# Fitting a nanobody to a proline loop on archease

A proline set between two cysteines marks this site on archease from Phaeodactylibacter sp. Its loop leads into a strand, with hydrophobic and charged side chains nearby. All structures and outcomes here are computed predictions rather than measurements.

Target sequence: MYTIEHLSHTADIRLHLRADSREELFQAGFEAMNQIIRPGACQKPCPCVINQSIELNSVDNTTLLIDFLSDVLTLAHEHKAVFCELIFQEMGSNHLRASIGGRPANGFEEDIKAVTYHEADVQQNADGHWETLLIFDI

Starting nanobody: QLQLVESGGGLVQAGGSLRLSCTASGSTYAMGWFRQGPGKEREFVAVILGEDDETYYVDSVKGRFTISRDNAKNTLYLQMNSLKSEDTAVYYCAAIQDRRSPWFDYWGKGTRVTVSS

A model of the two together, with the target as the first chain:
């Protein structure tokens, strides 16, 4: 289970993510970013006609999340796609290997310029849940 | 096990037309065409979705190719007009059988299209 909370701001898009697991936190970030790119695209069954692989190494969970979402964003721009499906083959402390699947976006509703490291801080709380802020430049 | 059989490939001059067909052994949620050119990775060409017959095309074929299907015959078509040498490829029919899976898990053996200049 995870939640995505939009926070008010005038110059960027700011989210608070909360999840039961680290993998679900990454899923929430992925879903939120692609929903901003093309709202509603993933509500229908999404045939994965555009498929990409991501493999990353990073120094901590925060960097891993931001680098992962940045790679997804780059692939979305390169393929003019929205990605609705995410499967992790490997998810370690400092690495991941994943497959993403999506479809042509027919233009973007919001043109996200970057996934920022600003205020991102992936933490496991005292109640065992995972949380972070996540900020997109528009 | 869902089976897909393509037909209609061949040799055609640039500017010409071909119509590809793919017969499925059962009902499908989504069907599509993919292609693999010489020395290239397989790429998406066109897809048609189940209930609404919504269609999507790769940009390089928009306006030239038309995907359609006949649900009574479980047959998918690709009308290819204004063919270019860049369209030379093996064309694969693919399907999603169950709407719960977003992945094209069923594939035909392919039909070759060669566009001569």

Numbering runs sequentially along each chain, without an antibody scheme. The proline is target P47, initially touched by binder L49, I96 and F104. Each design modifies the baseline, meaning the best sequence so far, and every mutation is in the binder.

## 1. F104W

Q: Binder F104, in the third binding loop (CDR3), rests on target P47, C48 and V49. What does F104W do?

A: It is predicted to bind worse, so the baseline stays. No reliable pose emerges, but the larger indole ring may fit poorly where the phenyl ring sits.

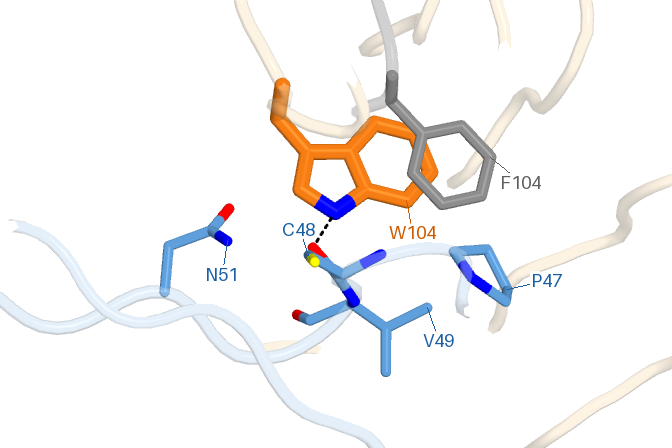
F104W is shown beside target P47, C48, V49 and N51, with the old side chain gray, the new one orange and target residues blue. Here and below, any dashes link polar atoms that lie close in one sampled model; the text counts only contacts that most of the models share.

## 2. E54W and P102V

Q: Binder E54, in CDR2, forms a salt bridge with target K44. Binder P102, in CDR3, touches target C48 and E85 and shares a backbone hydrogen bond with that cysteine. How do E54W and P102V fare?

A: The pair comes out behind in the prediction and is dropped. The binder's placement becomes uncertain, and losing either the charge or the proline's rigidity could be responsible.

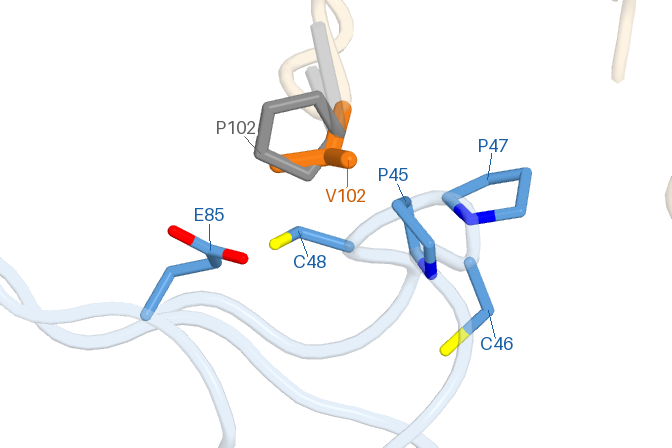
P102V is shown with target P45, C46, P47, C48 and E85.

## 3. L49T

Q: Binder L49, in CDR2, lies against target P47. What follows from L49T?

A: The modelled interaction gets stronger, and this becomes the baseline. T49 still touches target P47, now joined by binder V47, although binder D59 loses its salt bridge to target K80. A shorter side chain may let the proline settle closer.

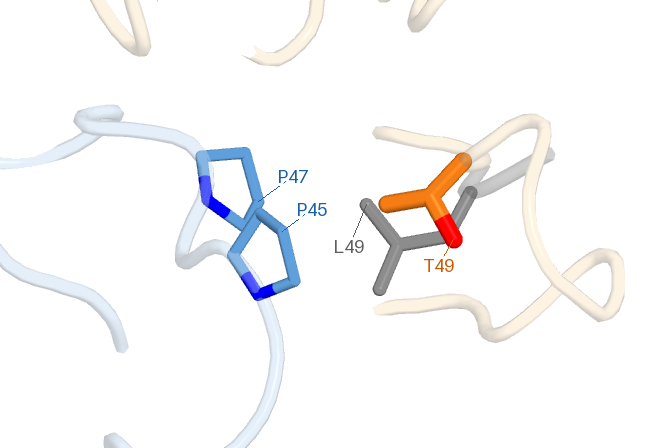
L49T is shown with target P45 and P47.

## 4. Q97R

Q: Binder Q97, in CDR3, has no consistent contact with the target. Does Q97R matter?

A: Predicted binding is about the same, and the baseline stands. Binder R99 gains contact with target P45, but R97 finds no lasting partner, which may be why its charge adds little.

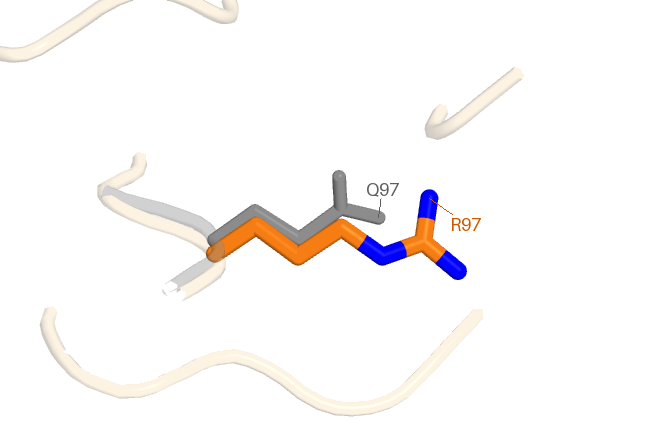
Q97R is shown, with no target residue near enough to draw.

## 5. I96E and W103F

Q: In CDR3, binder I96 touches target P47, while binder W103 spans target C48, N51, E85, I87, I100 and G101. What happens with I96E and W103F?

A: The design is predicted to bind far worse and is discarded. It has no dependable pose. A charge beside the nonpolar proline could be costly, as could a smaller ring on the strands, and the two effects cannot be separated.

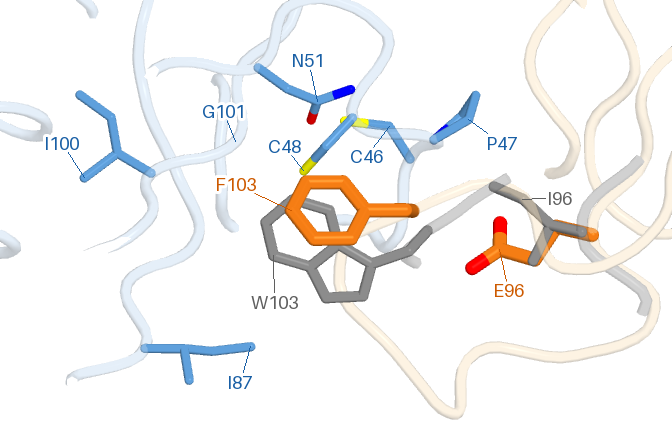
W103F and I96E are shown with target residues including P47, C48, N51 and I87.

## 6. S101N

Q: Binder S101 sits in CDR3 without steadily touching the target. What is the effect of S101N?

A: The prediction is roughly level, so the baseline keeps serine. Asparagine makes no regular contact either, consistent with a mild polar swap outside the contact surface.

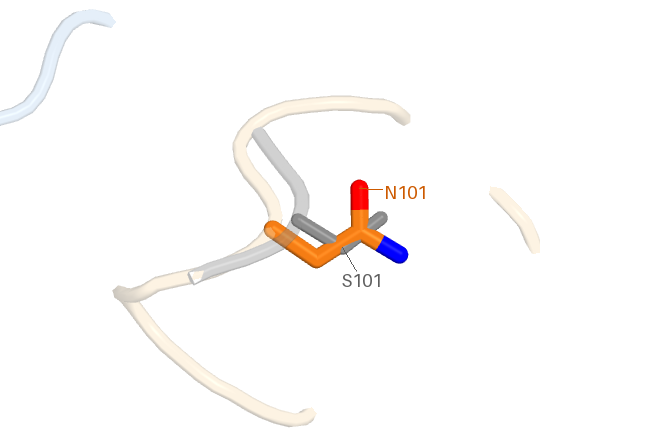
S101N is shown, with no target residue within drawing range.

## 7. Q97R and R99P

Q: Binder Q97 has no steady partner, and its CDR3 neighbour R99 only grazes target P45. What do Q97R and R99P do together?

A: They are predicted to improve binding, and both enter the baseline. P99 nestles against target P45, binder Y56 gains contact with target P104, and binder D59 recovers its bridge to target K80.

Since Q97R alone changes little, R99P is the likelier cause, though the two may cooperate. Proline could stiffen the loop while offering a nonpolar ring to the target's own.

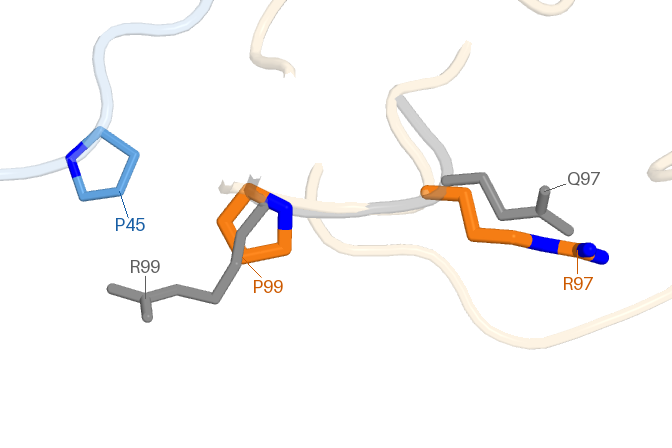
R99P and Q97R are shown with target P45.

## 8. Y56H and P99R

Q: Binder Y56, just past CDR2, touches target P47, R103 and P104 and hydrogen bonds to that arginine. Binder P99 rests on target P45. Where do Y56H and P99R lead?

A: The modelled interaction gets weaker, and neither is kept. H56 holds no steady contact, and R99 merely brushes target P45. Binder F44, V47 and D52 also lose their contacts with target P104, P47 and K44, respectively. Histidine probably lacks tyrosine's reach, but removing the proline may matter as much.

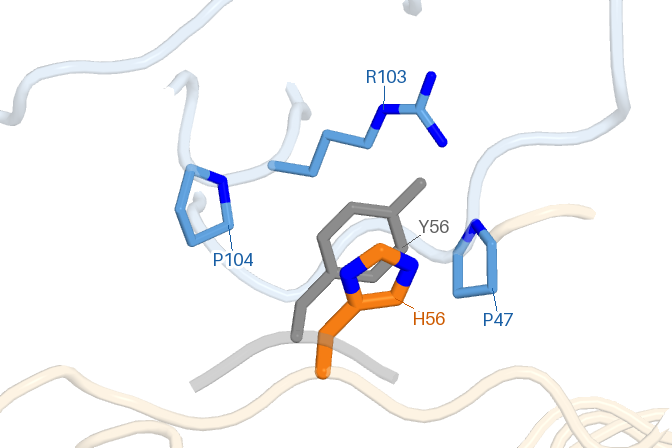
Y56H is shown with target P47, R103 and P104.

## 9. T49L

Q: Binder T49 sits against target P47. What does restoring leucine through T49L do in this baseline?

A: It comes out far behind in the prediction, so threonine stays. Leucine still touches target P47, but binder Y29 leaves target P45, binder D52 loses its bridge to target K44, and binder Y56 loses its hydrogen bond to target R103. Together with design 3, this suggests that extra bulk here displaces the surrounding contacts.

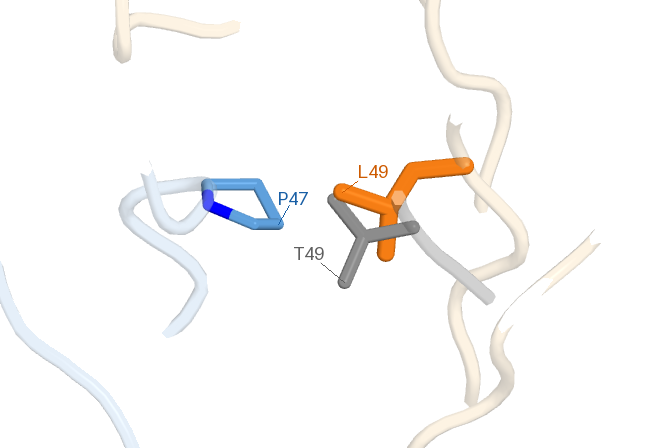
T49L is shown with target P47.

## 10. P102I

Q: Binder P102 touches target E85 and hydrogen bonds to target C48, backbone to backbone. How does P102I fare?

A: It is predicted to impair binding severely and is set aside. No trustworthy pose is found. Isoleucine is also nonpolar, so the missing feature is probably proline's compact, constraining ring, which may position the backbone for its bond.

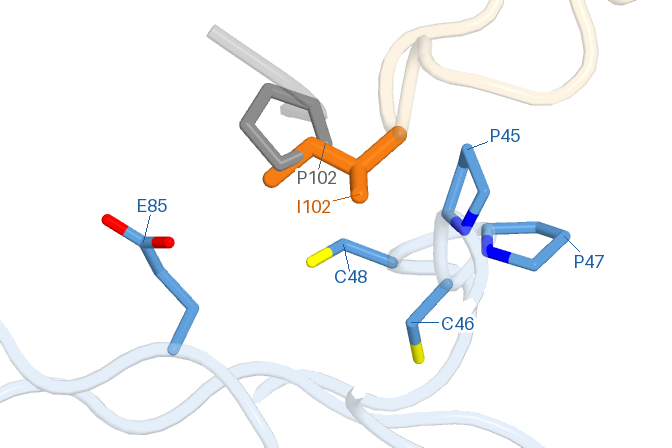
P102I is shown with target P45, C46, P47, C48 and E85.

## 11. Y29M and W103L

Q: Binder Y29, in CDR1, leans on target P45, and binder W103 covers target C48, N51, E85, I87 and S99 through G101. What comes of Y29M with W103L?

A: The modelled interaction gets much weaker, leaving the baseline unchanged. The new contacts cannot be read reliably. Both replacements are hydrophobic, so aromatic size or shape probably matters at one or both positions.

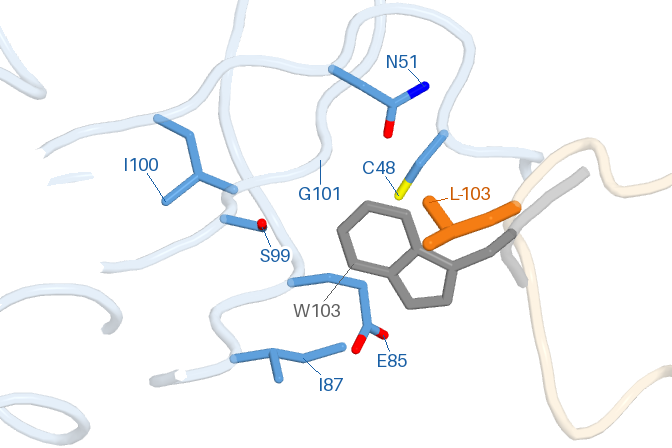
W103L is shown with target residues including C48, N51, E85 and I87.

## 12. Y29L and P102R

Q: Binder Y29 meets target P45, while binder P102 bonds to the backbone of target C48 and touches target E85. What about Y29L with P102R?

A: This pair is predicted to bind far worse and is not retained. The pose is unresolved. Arginine might seem suited to the nearby glutamate, but it may disturb the loop's shape, and losing the tyrosine could also contribute.

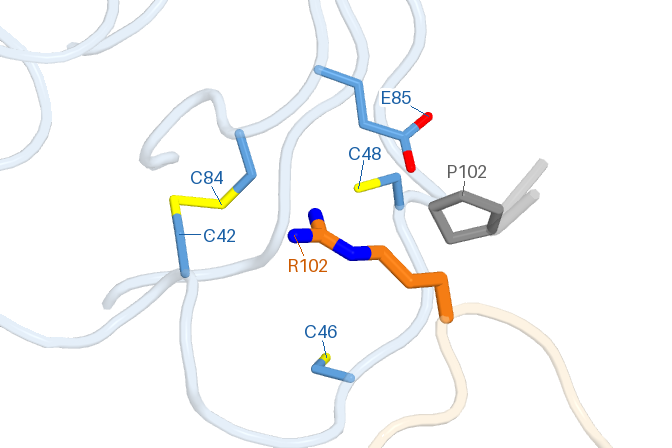
P102R is shown with target C42, C46, C48, C84 and E85.

## 13. S101N

Q: Binder S101 still lacks a steady target contact, and its loop now carries R97 and P99. What does S101N do here?

A: It comes out ahead in the prediction and joins the baseline. N101 has no regular target partner, so the contacts do not explain the gain. The contrast with design 6 suggests that asparagine may suit the shape of the altered loop.

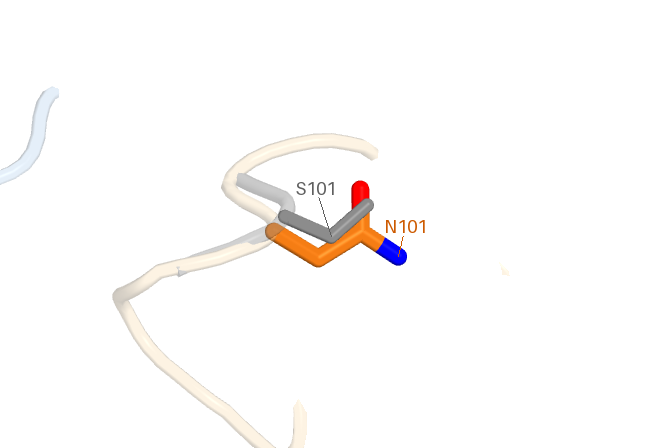
S101N is shown, with no target residue close enough to include.

## 14. Y29K and W103H

Q: Binder Y29 touches target P45 and hydrogen bonds to its backbone. Binder W103 lies across target C48 and the neighbouring strands. What results from Y29K and W103H?

A: They are predicted to impair binding greatly, and the baseline holds. No convincing pose remains. Lysine gives up an aromatic ring, and histidine offers a smaller, more polar one, so either could undermine the packing.

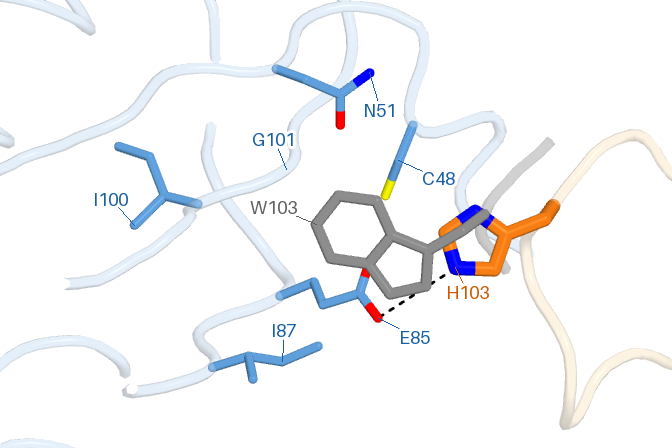
W103H is shown with target C48, N51, E85, I87, I100 and G101.

## 15. P102Y and W103S

Q: Binder P102 and W103 both touch target C48 and E85, with the proline supplying a backbone bond and the tryptophan reaching across the strands. How do P102Y and W103S compare with the baseline?

A: They fall far behind in the prediction and are dropped. The binder cannot be placed with confidence. A looser backbone, crowding by tyrosine or loss of the broad indole surface could each play a part.

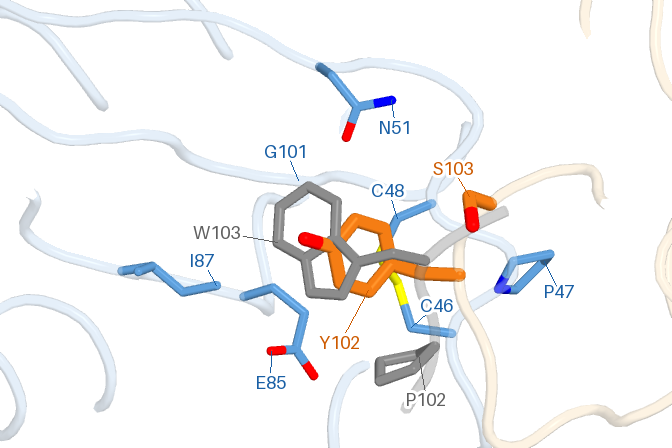
P102Y and W103S are shown with target residues including P47, C48, E85 and I87.

## The best design

Design 13 is the overall best, carrying L49T, Q97R, R99P and S101N. It is predicted to bind far better than the start, with moderate confidence in its modelled interface.

Final sequence: QLQLVESGGGLVQAGGSLRLSCTASGSTYAMGWFRQGPGKEREFVAVITGEDDETYYVDSVKGRFTISRDNAKNTLYLQMNSLKSEDTAVYYCAAIRDPRNPWFDYWGKGTRVTVSS

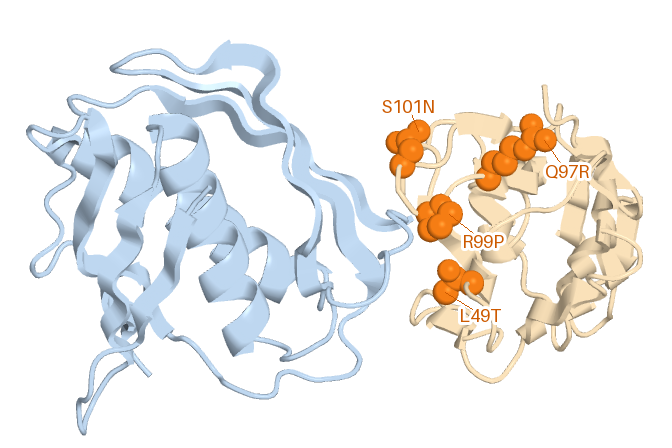
The final complex is shown with the target pale blue, the binder pale orange and side chains that differ from the start as orange spheres.

## What this target wants from a binder

The predictions favor close, largely nonpolar packing around target P47 and V49, supplied by binder F34, F44, V47, T49, I96 and F104. Size matters here: threonine is preferred to leucine at binder position 49, and phenylalanine to tryptophan at 104.

In CDR3, they favor proline at 102, whose backbone bonds to target C48, and probably proline at 99, against target P45. Binder N101 helps in the loop carrying R97 and P99. Binder W103 covers the target's strands, and every design replacing it is predicted to bind far worse, although each includes a second mutation.

Around the edge, binder Y29 and Y56 offer rings and hydrogen bonds to target P45 and R103, while acidic binder D52 and D59 pair with target K44 and K80. None of these is tested alone.

Overall, the predictions argue against adding bulk beside target P47 or replacing binder P102 and, less certainly, against shrinking the contacting aromatics or putting a charge at binder position 96.